# Substitutions in an antibody Fv against a LuxR-type helix-turn-helix protein

The target is an HTH luxR-type domain-containing protein from Rhizobiaceae, possibly just one domain of it.

Target sequence: MSSENDLSPLPALTEIEKRCLELAANGRTPADIVLETDIAMTRVTDAICSAIEKLGARNITGAITRAARLRLI

Starting Fv: VH: QVQLVQSGAEVKKPGASVKVSCKASGYTLTDDYMHWVRQAPGQGLEWMGRILPSAGITKYAPRLQDRVTMTRDTSTSTVYMELSSLRSEDTAVYYCARDSHSEDFYWGQGTTVTVSS VL: DVVMTQSPLSLPVTLGQPASISCKSSQSSSNLWIPNYVNWFQQRPGQSPRRLIYWISNRDSGVPDRFSGSGSGTDFTLKISRVEAEDVGVYYCMQMKLMTATFGQGTRLEIK

Computed backbone of the complex, before any changes:
């Protein structure tokens, strides 16, 4: 009966983190994201690093995949 | 006006533990990484680790990871660093530091921890 | 593990003259999305450290334009075009990788 998962809830992604992951998922580089938004490169880089950690991923590809599977982007 | 205010100086015996607090004001604690850096007398800066307060996710310097624990309390905008099994070489000033990309890199005032027999 | 090696460790400079501090990283590679970058910090006597330069070459707010950073690969440099009395202190480079930091040993700048 105890088939309920014991998954800890994932930390919430910020709006900047979601936006950066969405743009990356659509083939944008960090430089493209800076050019298309008013987000400084250091903020973009931090958001990507934070998102990777929050999603328990090893790299940007893993973060994008998990975010998409969870419908966060 | 971001401020990081640390707890007061501590004197400890070898083998004890110390827990240093760092209270943030002027911003939401969960926004950016909080680092801990220490400096032994007459020595350089040593990175101890950092915490992402929004998620409680930590990473520690390998040399210290068996003895250091970092935690946060978002309700009081406070992060903590606890160092166990203290040795005399742990005598240092301990700093918290916030890494902000749109603002300066903010440092707490430092907390002196003295470990003596 | 990253090692950051600074040179010189002691730097006496005449007022008004330029100064240059070198920092070499044991690791050069960087991922486009998770880059390695170098920051520079100043610690004046009796004070907490202060960031001067982030991401190799960007000055923090309130940092005089006589300070500049440069570098690529494994070699990074902090320059002061004209040293002033208030520049006395210890300067540290720091490499950040995956929000994990490693400091150099520090360079003590003194007026001579």
């Amino acid at each position: 009966m105890s088939s309920e998962n014991d998954l800890s809830p994932l930390p919430a992604l910020t709006e900047i983190e979601k936006r950066c992951l969405e743009l990356a998922a659509n083939g944008r580089t960090p430089a493209d994201i800076v050019l298309e938004t008013d987000i400084a490169m250091t903020r973009v880089t931090d958001a990507i690093c934070s998102a990777i950690e929050k999603l328990g991923a090893r790299n940007i590809t893993g973060a994008i995949t998990r975010a998409a599977r969870l419908r966060l982007i | 006006q971001v401020q990081l205010v640390q707890s007061g100086a501590e004197v400890k015996k070898p083998g004890a533990s110390v827990k240093v607090s760092c209270k943030a004001s002027g911003y939401t604690l969960t926004d950016d990484y909080m680092h801990w850096v220490r400096q032994a007398p007459g020595q350089g800066l040593e990175w101890m680790g950092r915490i992402l307060p929004s998620a409680g996710i930590t990473k520690y310097a390998p040399r210290l990871q068996d003895r250091v624990t970092m935690t946060r309390d978002t309700s009081t905008s406070t992060v903590y660093m606890e160092l166990s099994s203290l040795r005399s070489e742990d005598t240092a000033v301990y700093y918290c530091a916030r890494d902000s990309h749109s603002e300066d890199f903010y440092w707490g005032q430092g907390t002196t921890v003295t470990v003596s027999s | 593990d990253v090692v950051m090696t600074q040179s010189p460790l002691s730097l006496p400079v005449t007022l008004g003259q330029p100064a240059s501090i070198s920092c070499k990283s044991s690791q050069s590679s960087s991922n486009l999305w998770i880059p390695n970058y170098v920051n520079w910090f100043q610690q004046r006597p009796g004070q907490s450290p202060r960031r001067l330069i982030y991401w190799i070459s960007n000055r923090d707010s309130g940092v005089p334009d006589r300070f500049s950073g440069s570098g690529s690969g494994t070699d990074f440099t902090l320059k002061i075009s004209r040293v002033e009395a208030e520049d006395v202190g210890v300067y540290y480079c720091m490499q950040m990788k995956l929000m994990t930091a490693t400091f150099g040993q520090g360079t003590r700048l003194e007026i001579k």

The site is mostly helical, running from target M41 to K54, with an adjoining patch around target P30. In the starting design, the heavy chain gathers around target E53 and D46, while light-chain W33 lies against that patch. Numbering is sequential along each chain and follows no antibody scheme. All structures and binding effects here are computed predictions, not measurements.

## Round 1: heavy-chain A55W

Predicted affinity following heavy-chain A55W turns out lower than that of the starting design. This CDR-H2 alanine rests against target P11, and with tryptophan there is no reliable model of the complex. An indole is probably too bulky for a spot that suits a methyl group, so alanine stays.

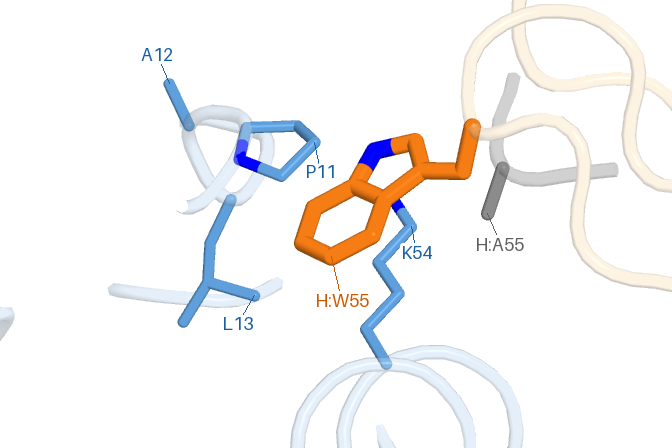
Heavy-chain A55W beside target P11, A12, L13 and K54, with the old side chain gray, the new one orange and target residues blue. In every panel, a dashed line is a polar contact in that particular model; the text follows the consensus of the predictions, so the two can differ.

## Round 2: heavy-chain D31N/S102E

The binder with heavy-chain D31N/S102E is predicted to outbind the best design so far. In CDR-H1, D31 has no steady contact, whereas asparagine touches target T14 and hydrogen-bonds to target E17 and K54. In CDR-H3, S102 only grazes target R43, while the longer, negative glutamate forms a salt bridge with it. Heavy-chain D32 also pairs with target R43, and heavy-chain Y33 gains contact with target D46 and S50.

Removing an acid near target E17 and adding one near target R43 both make electrostatic sense, but their contributions cannot be separated. Both carry forward.

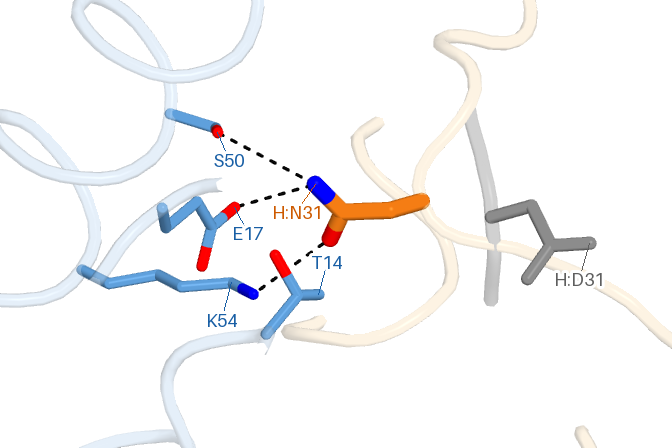
Heavy-chain D31N with target T14, E17, S50 and K54.

## Round 3: light-chain L98G

Binding-wise, the light-chain L98G variant is predicted to be improved. The CDR-L3 leucine sits against target C49, which glycine hardly reaches. Losing contact does not explain a gain, though glycine may relieve crowding or let the loop settle differently. The substitution is kept.

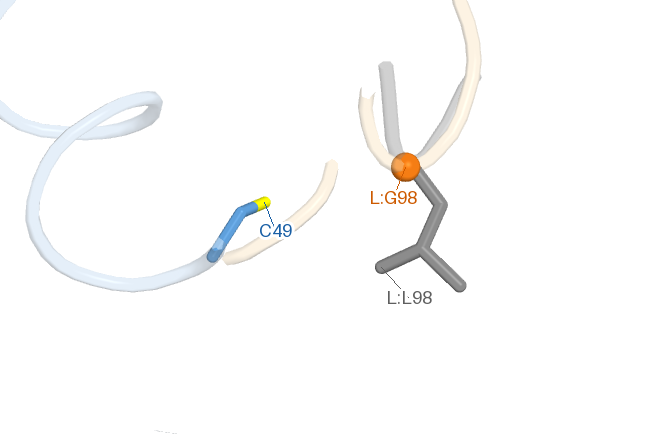
Light-chain L98G beside target C49.

## Round 4: heavy-chain I57T

Computed affinity following heavy-chain I57T is essentially unchanged. In CDR-H2, isoleucine lies along target E53 and K54, while threonine hydrogen-bonds to that glutamate. The polar bond may roughly repay the lost packing. Isoleucine stays.

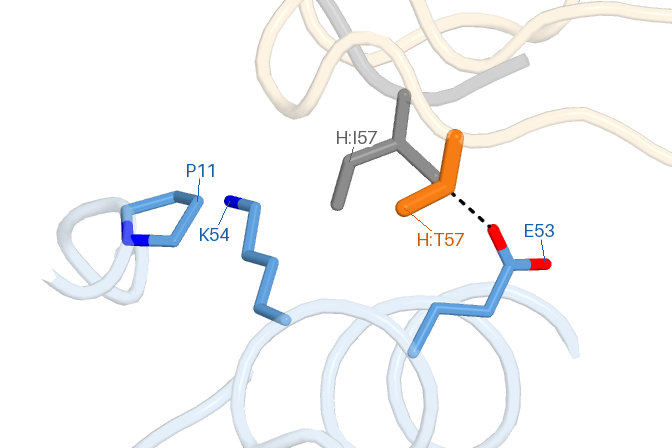
Heavy-chain I57T with target P11, E53 and K54.

## Round 5: heavy-chain H101N/light-chain W33N

The binder with heavy-chain H101N/light-chain W33N falls far below the best design so far in predicted binding. Heavy-chain H101, in CDR-H3, hydrogen-bonds to target T42 and fits against target T42, R43 and D46. Light-chain W33, in CDR-L1, spans target A24, R28, T29, P30, I33, I48 and I60.

The variant cannot be placed confidently on the target. A small, polar asparagine seems a poor replacement for an indole on that largely nonpolar patch, but either substitution could be responsible. Neither is kept.

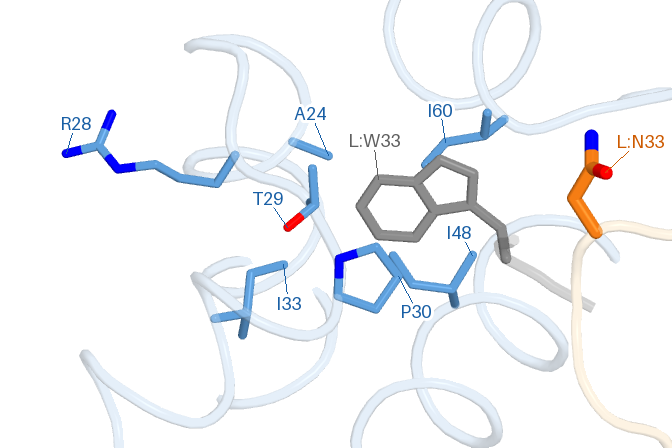
Light-chain W33N, laid onto the earlier design's pose, with target A24, P30, I33, I48 and I60 among the residues drawn.

## Round 6: heavy-chain R50G

In modelled binding, the heavy-chain R50G variant is severely impaired. This CDR-H2 arginine forms a salt bridge with target E53 in the starting design, although it has no steady contact in the best design so far. Glycine yields no dependable pose. The contacts leave the cause open: arginine, which stays, may supply useful charge or support neighbouring loops.

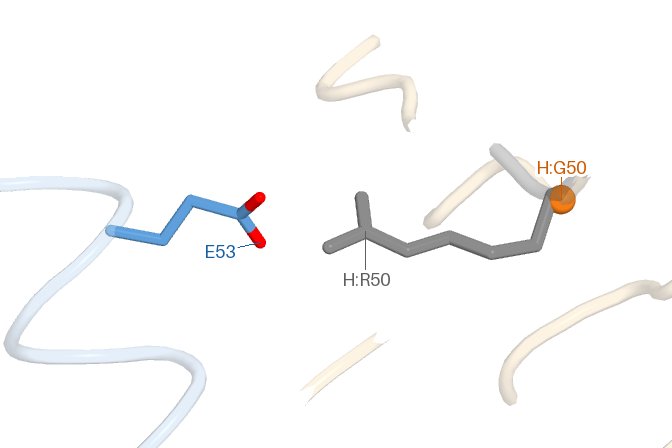
Heavy-chain R50G, laid onto the earlier design's pose, near target E53.

## Round 7: heavy-chain L52D/light-chain P35T

Predicted affinity following heavy-chain L52D/light-chain P35T turns out much lower. Heavy-chain L52, in CDR-H2, brushes target S50 and K54, whereas aspartate puts a negative charge near target E17. In CDR-L1, proline's packing against target T45 gives way to threonine's hydrogen bonds with target T45 and D46. Light-chain Y37 and M99 also gain contact with target T42 and S50, respectively.

Charge repulsion, the loss of proline's rigidity, or both may outweigh these additions. The pair is dropped.

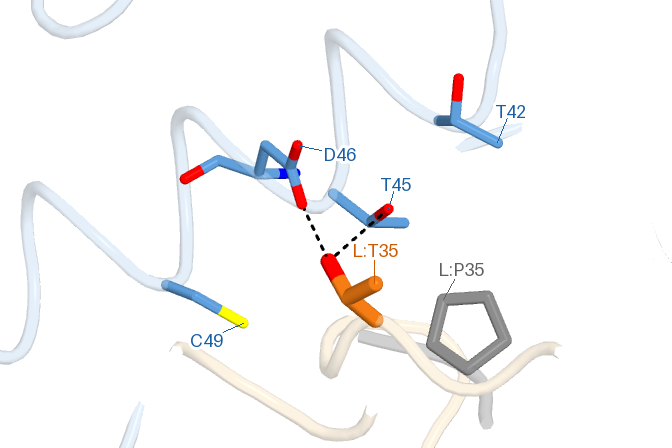
Light-chain P35T with target T42, T45, D46 and C49, the old binder laid onto the new pose.

## Round 8: light-chain L32I/P35L

The binder with light-chain L32I/P35L roughly matches the best design so far in predicted affinity. In CDR-L1, isoleucine keeps L32's contact with target P30, while position 35 shifts from target T45 to M41. Trading one nonpolar contact for another appears neutral overall, and neither substitution carries forward.

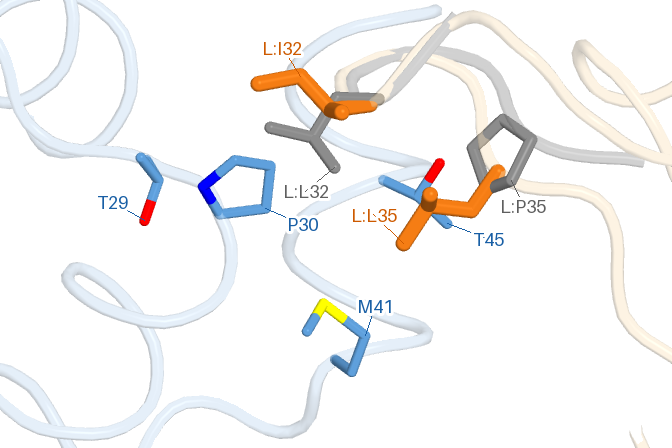
Light-chain L32I/P35L with target T29, P30, M41 and T45.

## Round 9: heavy-chain H101Y

Binding-wise, the heavy-chain H101Y variant is predicted to be greatly impaired. Histidine nestles among target T42, R43 and D46, but tyrosine gives no trustworthy pose. Its longer side chain may not fit, or may misplace the hydrogen-bonding group. Histidine stays.

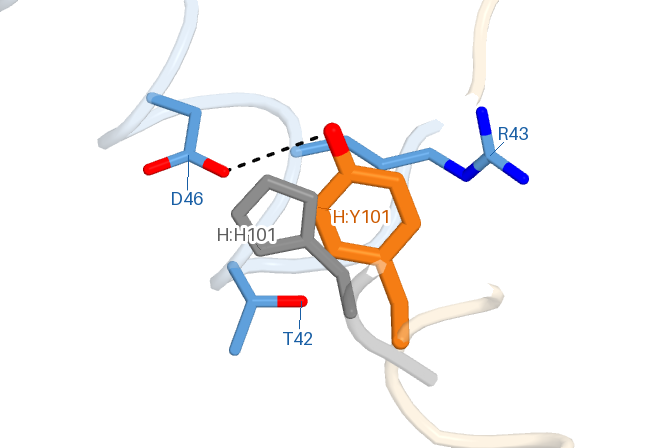
Heavy-chain H101Y with target T42, R43 and D46.

## Round 10: heavy-chain H101T

Computed affinity following heavy-chain H101T comes out far lower. Threonine still touches target T42 and D46, but it loses target R43 and hydrogen-bonds to the aspartate instead. Heavy-chain D32 and S100 also lose their bonds to target R43, and heavy-chain Y33 leaves target D46.

New contacts from heavy-chain L52 to target K54 and heavy-chain E102 to target T42 do not compensate. Histidine is retained, and together with round 9 this suggests that its particular size and shape organize the region.

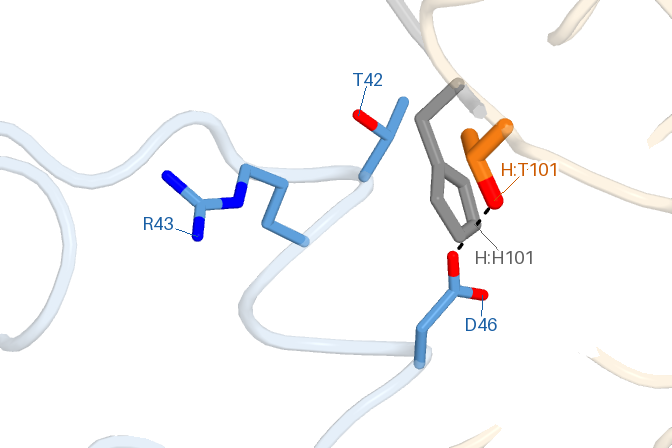
Heavy-chain H101T with target T42, R43 and D46.

## Round 11: heavy-chain N31S

The binder with heavy-chain N31S is expected to bind about as well as the best design so far. Here asparagine's only contact is with target T14, which serine just skims. The amide's hydrogen bonds from round 2 therefore look dispensable, although asparagine stays.

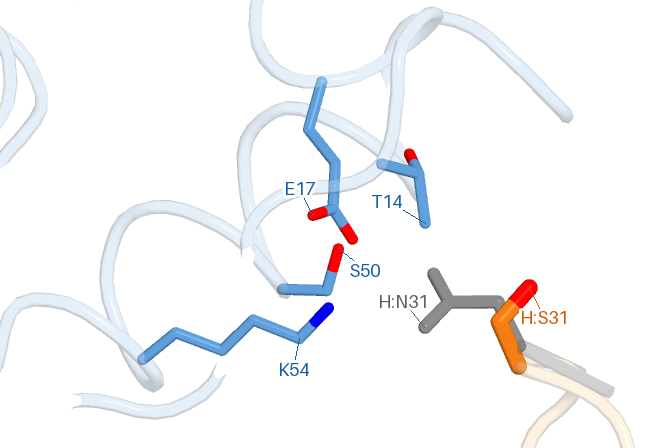
Heavy-chain N31S with target T14, E17, S50 and K54.

## Round 12: heavy-chain P53V

In predicted binding, the heavy-chain P53V variant is improved. Neither residue at this CDR-H2 position makes steady target contact. However, neighbouring heavy-chain L52 now settles against target S50 and K54, and heavy-chain Y33 hydrogen-bonds to the backbone of target S50. Meanwhile, heavy-chain Y33, I57 and S100 lose contacts with target D46, K54 and R43, respectively.

The benefit is probably indirect, with the removal of proline letting the loop reseat. Valine carries forward.

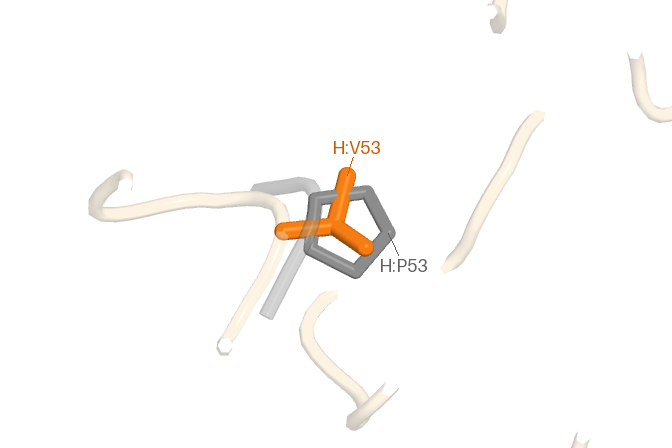
Heavy-chain P53V, with no target residue close enough to draw.

## Round 13: light-chain S30T

Modelled affinity following light-chain S30T turns out about the same. Neither side chain engages the target steadily from this CDR-L1 position, so an extra methyl group presumably adds little. Serine stays.

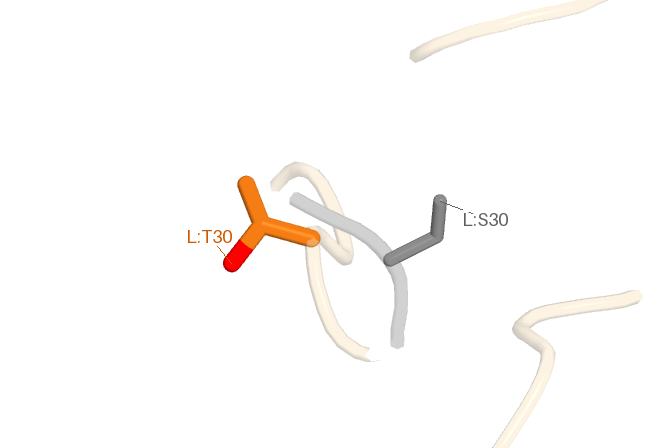
Light-chain S30T, with no target residue near enough to show.

## Round 14: heavy-chain L52Y

The binder with heavy-chain L52Y is predicted to underperform the best design so far by a wide margin. Leucine lies against target S50 and K54, while tyrosine leaves the binding pose uncertain. The ring is probably too large for that space, and it is not kept.

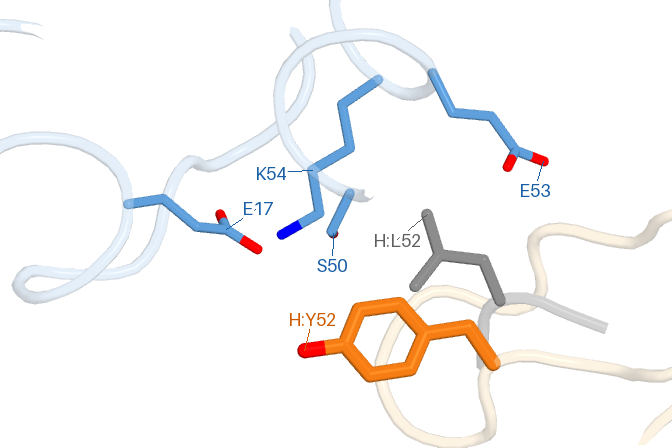
Heavy-chain L52Y with target E17, S50, E53 and K54.

## Round 15: heavy-chain L52S

Binding-wise, the heavy-chain L52S variant is computed to be heavily impaired. Serine loses leucine's contacts with target S50 and K54. Heavy-chain Y33 loses its bond to the target S50 backbone, and packing is lost at heavy-chain E102 and light-chain P35. Gains at heavy-chain A55 and light-chain L32 and I34 do not make up for this. Serine seems too small and polar to fill the space, so leucine stays.

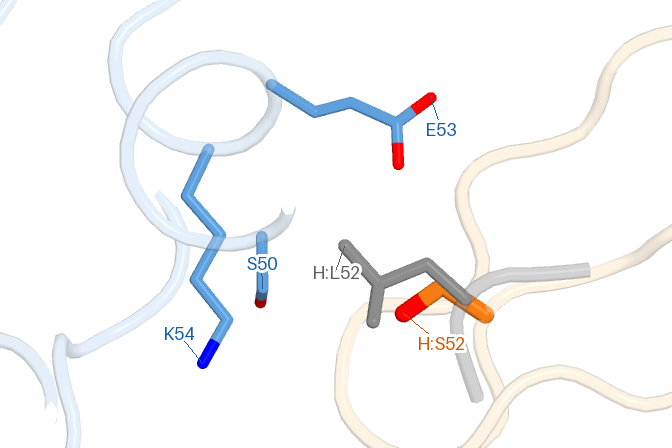
Heavy-chain L52S with target S50, E53 and K54.

## The best design and what the target wants

The best design overall comes from round 12 and carries heavy-chain D31N/P53V/S102E and light-chain L98G. Its predicted binding is far better than the starting design's, and its interface is modelled with confidence.

Final Fv: VH: QVQLVQSGAEVKKPGASVKVSCKASGYTLTNDYMHWVRQAPGQGLEWMGRILVSAGITKYAPRLQDRVTMTRDTSTSTVYMELSSLRSEDTAVYYCARDSHEEDFYWGQGTTVTVSS VL: DVVMTQSPLSLPVTLGQPASISCKSSQSSSNLWIPNYVNWFQQRPGQSPRRLIYWISNRDSGVPDRFSGSGSGTDFTLKISRVEAEDVGVYYCMQMKGMTATFGQGTRLEIK

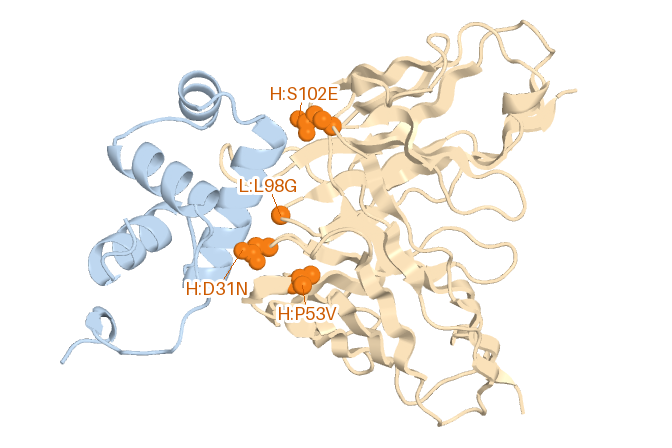
The whole final complex, with the target pale blue, the binder pale orange and side chains that differ from the start as orange spheres.

The predictions favor histidine at heavy-chain 101, against target T42 and D46, and a medium-sized nonpolar leucine at heavy-chain 52, against target S50 and K54. They also favor heavy-chain R50, which joins heavy-chain Y33 in bonding to target E53 in the final model. The large aromatic light-chain W33 covers the patch around target P30 and looks worth preserving, though it is never changed alone.

Around that core, the models prefer glycine to leucine at light-chain 98 and valine to proline at heavy-chain 53. They favor a neutral polar residue at heavy-chain 31 together with glutamate at heavy-chain 102, whose partner in the final model is target T42 rather than R43. Heavy-chain 57 and light-chain 30 tolerate threonine, and light-chain L32I/P35L is tolerated as a pair.

The predictions argue against a bulky ring at heavy-chain 52 or 55, stripping down the side chain at heavy-chain 50 or 52, and replacing heavy-chain H101. An acid near target E17 is probably also best avoided.